Side chains for a nanobody against an archaeal RelE/ParE toxin

The surface this nanobody covers is a short strand and the helical stretch that follows it, near the N-terminus of an archaeal RelE/ParE family toxin from a type II toxin-antitoxin system. It mixes leucines and alanines with glutamines and acidic residues. Every structure and every effect on binding described here is predicted by computation, not measured.

Target sequence: MELVFAEHAQKELADLPPSTQALFLAHLEKIEERPQKKHMRHGIPCHVEKVTRQARIIYNTNGDRVIILHCFATHKEYEKWYNSYR

Starting nanobody: QWQLVESGGGLVQAGGSLRLSCTASGFTVSDFYIGWYRQTAGNEREWVAFILISGGHIYADSVKGRFTISRDNAKNTVYLQMNSLKPEDTAVYYCAALRTSLPAKSWGQGTPVTVSS

Folding the sequences together gives this model.
């Protein structure tokens, strides 16, 4: 799989401290190797990867590409996004 | 003692190429996520490329298609091949080694790159 970042997701990853970037990179590697098949609830056409209790990666797949949509460092940021979909 | 040393920077005309090197001592590069970052005066450091432990690559959108990250395990070195350079690529370039259970391995002095128009 090839990882492709949405522009805002690139900025979100860039703003993380290096130790937090390492955690995200480990999970991006997991996603690249074996993307999830099931989408999120409520018809949201995305997958979620839990990086920590608080942190989430939101992504989708398109052919051989994994499209990284968000790198949320806090659960609050994730909930704000999630609620905007509902 | 763990060290990362950046080299290969210089002055180059727009459209030109440079290859940066990040050589590790005290640890094995293939055990870490290795990232290239760059910084201009007065700005925060931004990531440019990562090479994953698996060998996969991630690029910033601004450099995708122009820059290539690679790893030579025999030389314990990670390279950043920079092609089609633009004046906005002018920065000091740094490498770092990252792993989940360890502090980030450092930022040396960096290697300056200047792209003239």
């Amino acid at each position: 799989m090839e990882l492709v970042f949405a522009e805002h997701a690139q900025k979100e990853l860039a703003d993380l401290p290096p130790s937090t970037q390492a955690l995200f990179l480990a999970h991006l590697e997991k996603i690249e190797e074996r993307p999830q098949k099931k989408h999120m609830r409520h018809g949201i056409p995305c997958h979620v990867e839990k990086v920590t209790r608080q942190a989430r990666i939101i992504y989708n797949t398109n052919g051989d590409r994994v499209i990284i949509l968000h790198c949320f460092a806090t659960h609050k940021e994730y909930e704000k996004w999630y609620n905007s979909y509902r | 003692q763990w060290q990362l040393v950046e080299s290969g920077g210089g002055l180059v005309q727009a459209g030109g190429s440079l290859r940066l090197s990040c050589t590790a001592s005290g640890f094995t590069v293939s055990d870490f996520y290795i990232g290239w970052y760059r910084q201009t005066a007065g700005n925060e450091r931004e990531w440019v490329a990562f090479i994953l432990i698996s060998g996969g690559h991630i690029y910033a959108d601004s450099v995708k298609g122009r820059f290539t990250i690679s790893r030579d395990n025999a030389k314990n070195t990670v390279y950043l091949q920079m092609n089609s350079l633009k004046p906005e690529d002018t920065a000091v370039y740094y490498c770092a080694a990252l792993r989940t259970s360890l502090p980030a391995k450092s930022w040396g002095q960096g290697t300056p790159v200047t792209v003239s128009s």

Numbering runs sequentially along each chain, not by an antibody scheme. At the start, the binder's Y33 in CDR1 and its CDR2 loop gather around target E29, while CDR3 covers target P18, A22 and L23. From the framework, W47 lies against target Q10, L13 and A14. Each design is made from the baseline, the best design so far, and compared with it.

What happens with I58Y+T100G, swaps in CDR2 and CDR3?

Prediction: Computed binding goes down, and the start remains the baseline. Binder I58 rests on target L3 and F5, and T100 on target A22 and L23. The variant has no reliable pose. Tyrosine may crowd the strand, or glycine may leave the helix uncovered, but the effects cannot be separated.

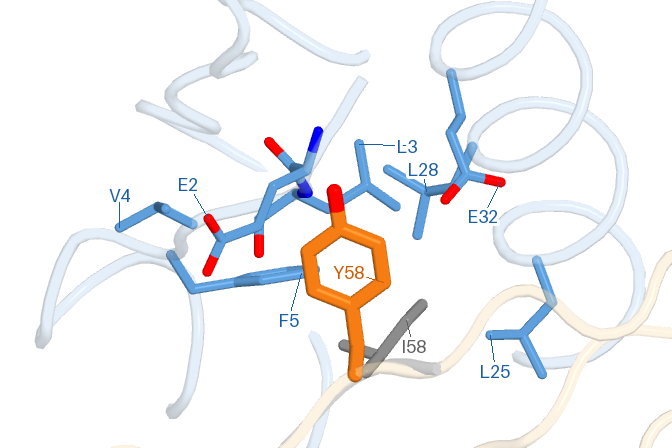
I58Y is laid onto the earlier design's pose near target L3 and F5, with the old side chain gray, the new one orange and target residues blue. Here and below, any dashes link polar atoms that lie close in one sampled model; the text counts only contacts that most of the models share.

How does S54K+A104D, again in CDR2 and CDR3, compare?

Prediction: It scores above the baseline, and both swaps carry forward. Binder K54 gives up serine's side-chain hydrogen bond to target E29, keeps the backbone one, and reaches target E33 to form a salt bridge. Binder A104 lay against target P18, whereas D104 finds no steady partner. A positive charge beside the glutamates is a plausible source of the gain, though neither swap is tested alone.

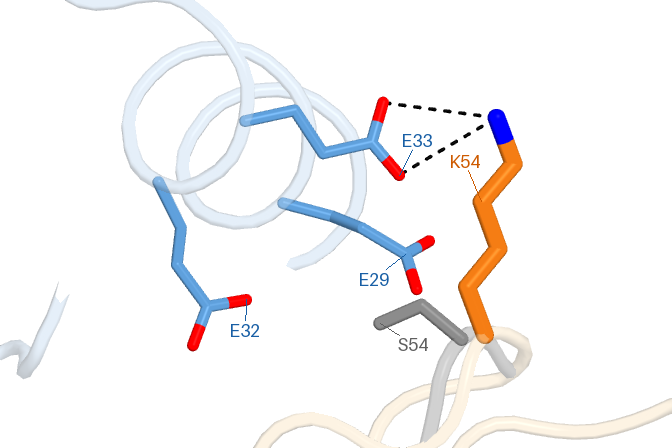
S54K is shown with target E29, E32 and E33.

What if serine returns and CDR3 changes too, in K54S+L98G?

Prediction: This is a much poorer predicted binder. The swaps remove the lysine that pairs with target E33 and the leucine that covers target P18. Either loss could matter, but the variant's placement is too uncertain to show new contacts.

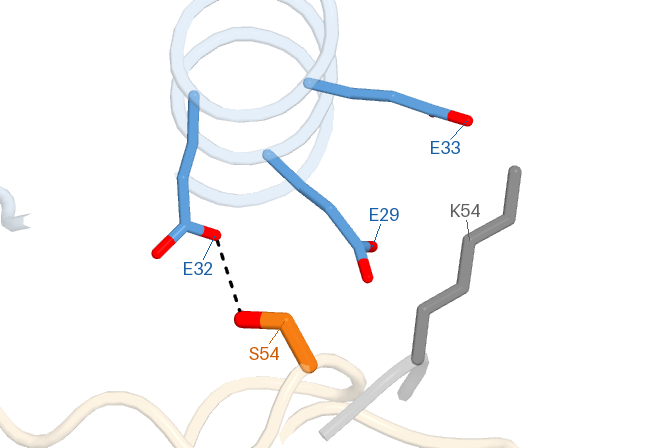
K54S is shown beside target E29, E32 and E33.

What does L52F do in CDR2?

Prediction: Computed binding goes up, and F52 joins the baseline. Leucine touched target L25 and E29; phenylalanine spans target L3, L28, E29 and E32. The broad ring probably fits better across the leucines and the nonpolar stems of the glutamates. The gain comes even though binder I53 loses its backbone hydrogen bond to target E29, and binder I58 its contact with target L28.

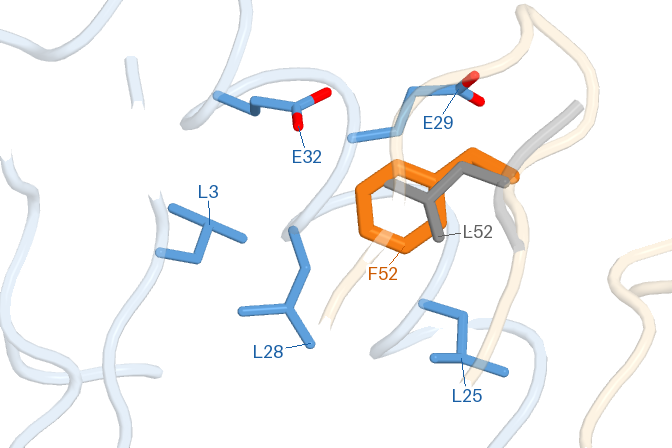
L52F is shown among target L3, L25, L28, E29 and E32.

Where does Y33F+P103Y, in CDR1 and CDR3, land?

Prediction: It scores below the baseline. Binder F33 still sits on target L25 and A26, but without a hydroxyl it cannot hydrogen bond to target E29. Binder position 103 only grazes target P18 and S19 before and after, so the missing bond is the likelier cause.

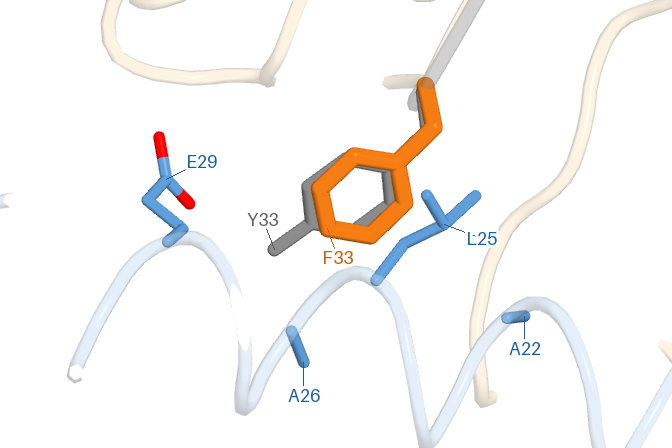
Y33F is shown with target A22, L25, A26 and E29.

And what of K54H+P103L?

Prediction: Computed binding goes down sharply. Binder H54 replaces the salt bridge to target E33 with hydrogen bonds to target E29 and E33. Binder L103 settles against target S19, and binder D61 against target Q10. Histidine is mostly neutral, so the lost charge may matter, but these contacts do not readily explain so large a drop.

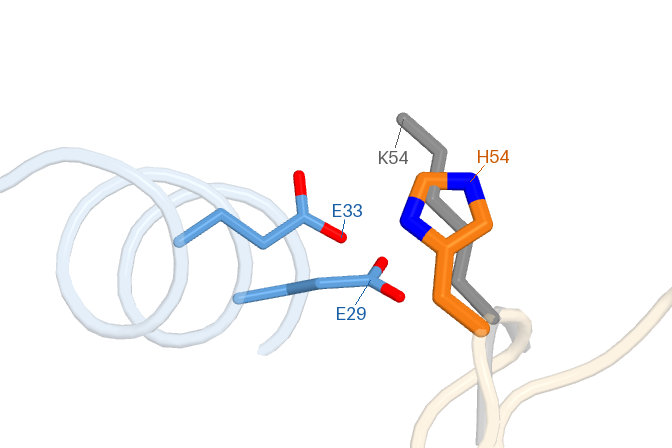
K54H is shown next to target E29 and E33.

What comes of a pair within CDR3, T100P+D104A?

Prediction: This is a better predicted binder and becomes the baseline, which now carries F52, K54 and P100, with A104 restored. Proline covers target A22 and L23 as threonine did, binder position 104 merely brushes target P18 either way, and binder K64 loses some packing against target E2. The contacts leave the gain unexplained, though proline may stiffen the loop in a useful shape.

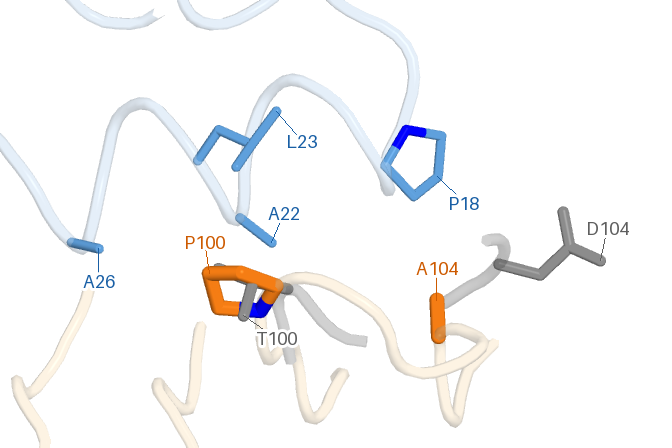
T100P+D104A is shown with target P18, A22, L23 and A26.

How does a positive charge fare in CDR2, with F52R?

Prediction: It scores far below the baseline. The ring that lay across target L3, L28, E29 and E32 is gone, and no dependable pose emerges. Despite the nearby glutamates, arginine may be a poor match for the leucine side of this patch.

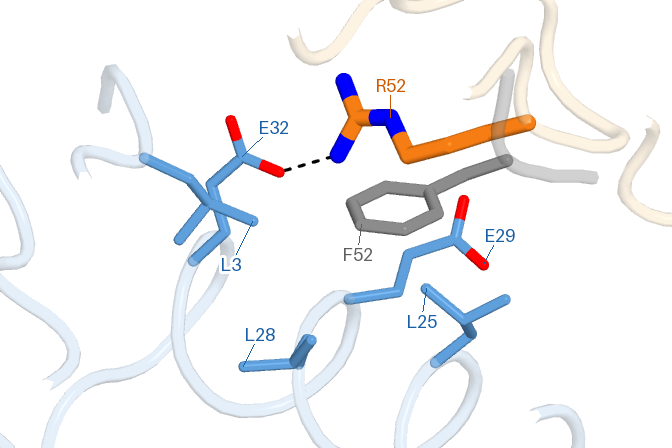
F52R is shown among target L3, L28, E29 and E32.

What about arginine at two CDR2 positions, F52R+G55R?

Prediction: Computed binding goes down a long way. Binder R52 forms a salt bridge with target E32 but leaves target L3 and L28. Binder R55 lies along target E29, E32 and E33, where glycine hardly reached. Binder Y33 and D61 gain contacts, while K54 loses its salt bridge to target E33. The additions apparently cannot repay the lost nonpolar packing and the disturbed lysine.

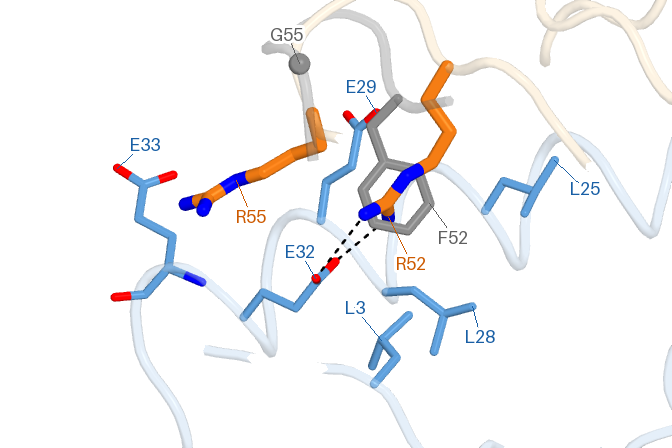
F52R+G55R is shown with target L3, L28, E29, E32 and E33.

What follows from F52N+L98Y, in CDR2 and CDR3?

Prediction: The design is a far poorer predicted binder. In the baseline, F52 reaches target L3 and L28, and L98 now rests on target A22. Asparagine may be too small and polar, or tyrosine too bulky, but there is no trustworthy pose to decide between them.

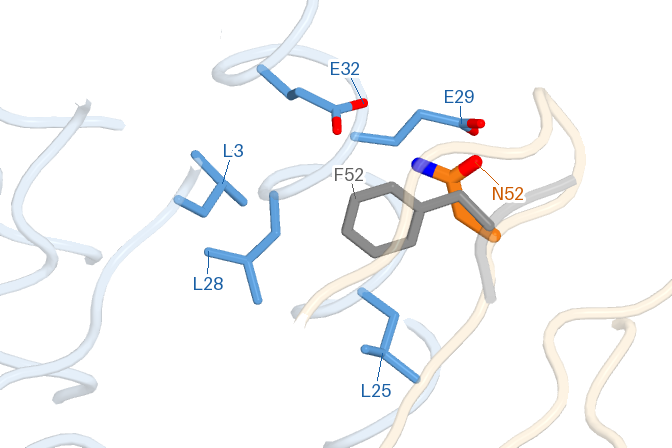
F52N is laid onto the earlier design's pose near target L3, L28, E29 and E32.

Which way does G56K+L98I, in the same two loops, move things?

Prediction: Computed binding goes down steeply. Binder K56 makes a salt bridge to target E32, which glycine scarcely met, and I98 touches target Q21 and L25 as well as A22. Meanwhile binder F52 loses contact with target E32. Lysine may draw that glutamate away from the ring, although the contacts alone hardly account for the size of the fall.

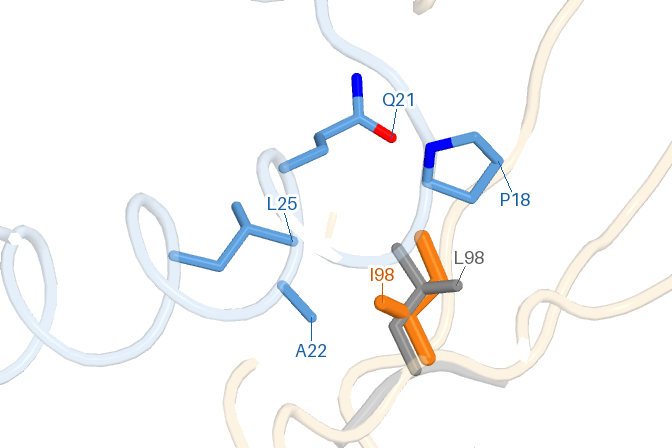
L98I is shown with target P18, Q21, A22 and L25.

What does a different ring do, in F52H?

Prediction: It scores far below the baseline. No new contacts can be assigned with confidence. Histidine is smaller and more polar than phenylalanine, and presumably less suited to target L3 and L28.

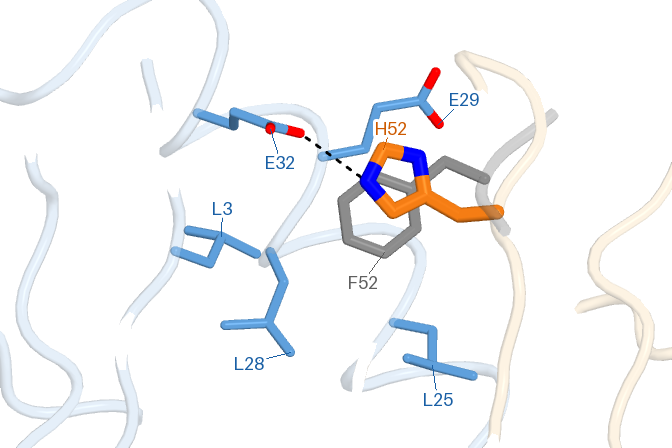
F52H is shown near target L3, L28, E29 and E32.

How about Y33L in CDR1?

Prediction: This is a much poorer predicted binder. Tyrosine lies over target L25, A26 and E29 and hydrogen bonds to that glutamate; the leucine variant cannot be placed reliably. Leucine lacks both hydroxyl and ring, and the milder decline in the design containing F33 suggests that the ring itself contributes.

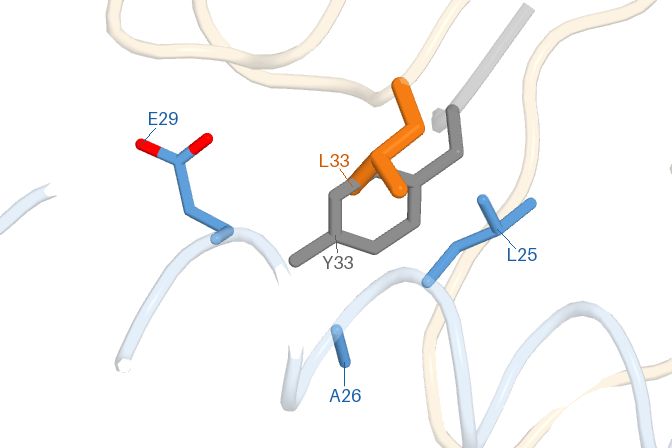
Y33L is shown beside target L25, A26 and E29.

What should we expect from F52K+L98S?

Prediction: Computed binding goes down heavily. The binder gives up the ring against target L3 and L28 and the leucine against target A22, and its pose becomes uncertain. Putting polar side chains at both nonpolar contacts is a likely cause, with each swap's share unknown.

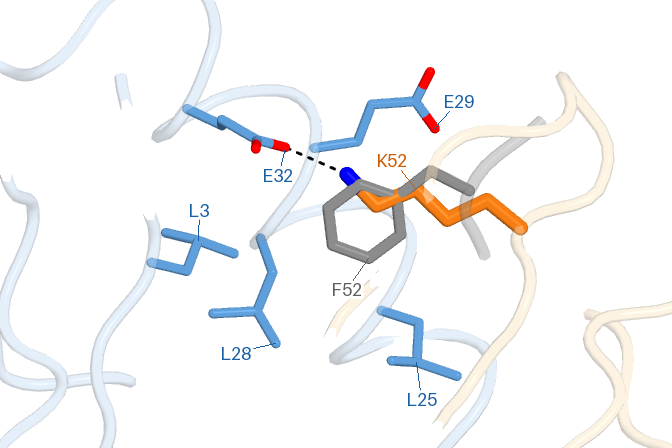
F52K is shown with target L3, L28, E29 and E32.

Where does the CDR2 pair F50L+G56N stand?

Prediction: It scores far below the baseline. Binder L50 still meets target L25, N56 gains a hydrogen bond to target E32, and binder Y37 adds packing against target Q21. However, binder F52 loses touch with target L28 and E32. As with the design containing K56, a change nearby may unseat the ring.

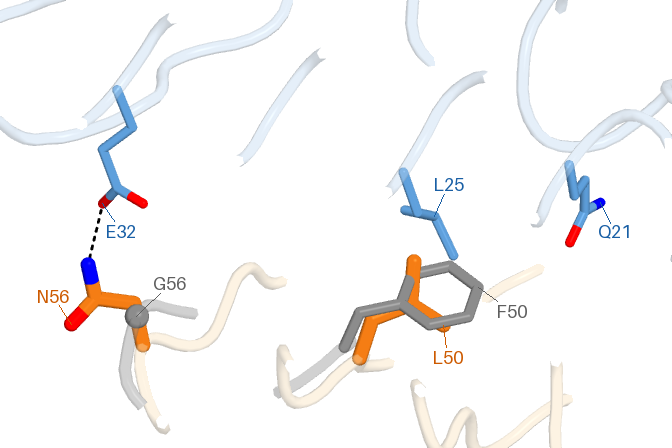
F50L+G56N is shown with target Q21, L25 and E32.

What is the effect of P100M in CDR3?

Prediction: Computed binding goes down sharply, so proline stays. Methionine keeps contact with target L23 but trades target A22 for A26, and binder L98 picks up target Q21. A long, flexible side chain may suit this spot less than compact proline or threonine, both of which cover target A22.

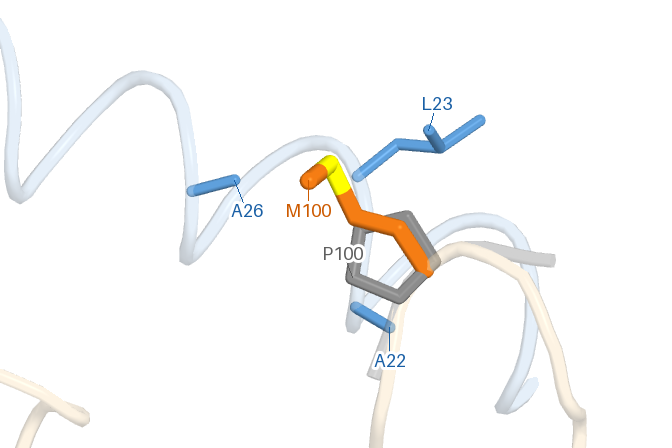
P100M is shown beside target A22, L23 and A26.

The best design overall is the start with L52F+S54K+T100P. It is a far better predicted binder than the starting nanobody, and its interface is modelled with confidence.

Final sequence: QWQLVESGGGLVQAGGSLRLSCTASGFTVSDFYIGWYRQTAGNEREWVAFIFIKGGHIYADSVKGRFTISRDNAKNTVYLQMNSLKPEDTAVYYCAALRPSLPAKSWGQGTPVTVSS

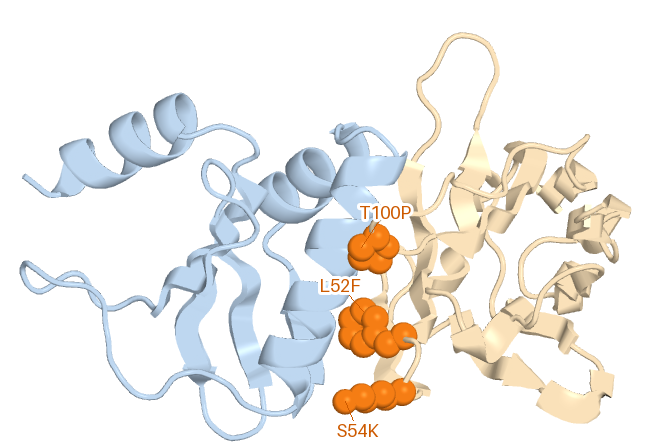
The whole final complex is shown with the target pale blue, the binder pale orange and the side chains that differ from the start as orange spheres.

So what does this target want from a binder? The predictions favor phenylalanine at binder position 52, spread across target L3, L28, E29 and E32, and tyrosine at 33, with its ring on target L25 and A26 and its hydroxyl bonded to E29. They favor a compact residue at 100, over target A22 and L23, with proline in the best design. Single swaps support the importance of all three positions. Lysine at 54, paired with target E33, and leucine at 98 are favored too, though the evidence comes only from combined swaps.

Around these, the modelled interface retains binder F50 on target L25 and binder I58 on the target strand. The framework contributes untested contacts, from W47 to target F5, Q10, L13 and A14, from Y37 to target Q21, and from K64 to target E2.

The predictions disfavor positively charged or polar replacements at binder position 52, leucine at 33 and methionine at 100. They also counsel caution at binder G55 and G56, since every design that enlarges either falls far behind, always alongside another swap. On this surface, a new salt bridge or hydrogen bond is not expected to help if it comes at the cost of the packing around F52.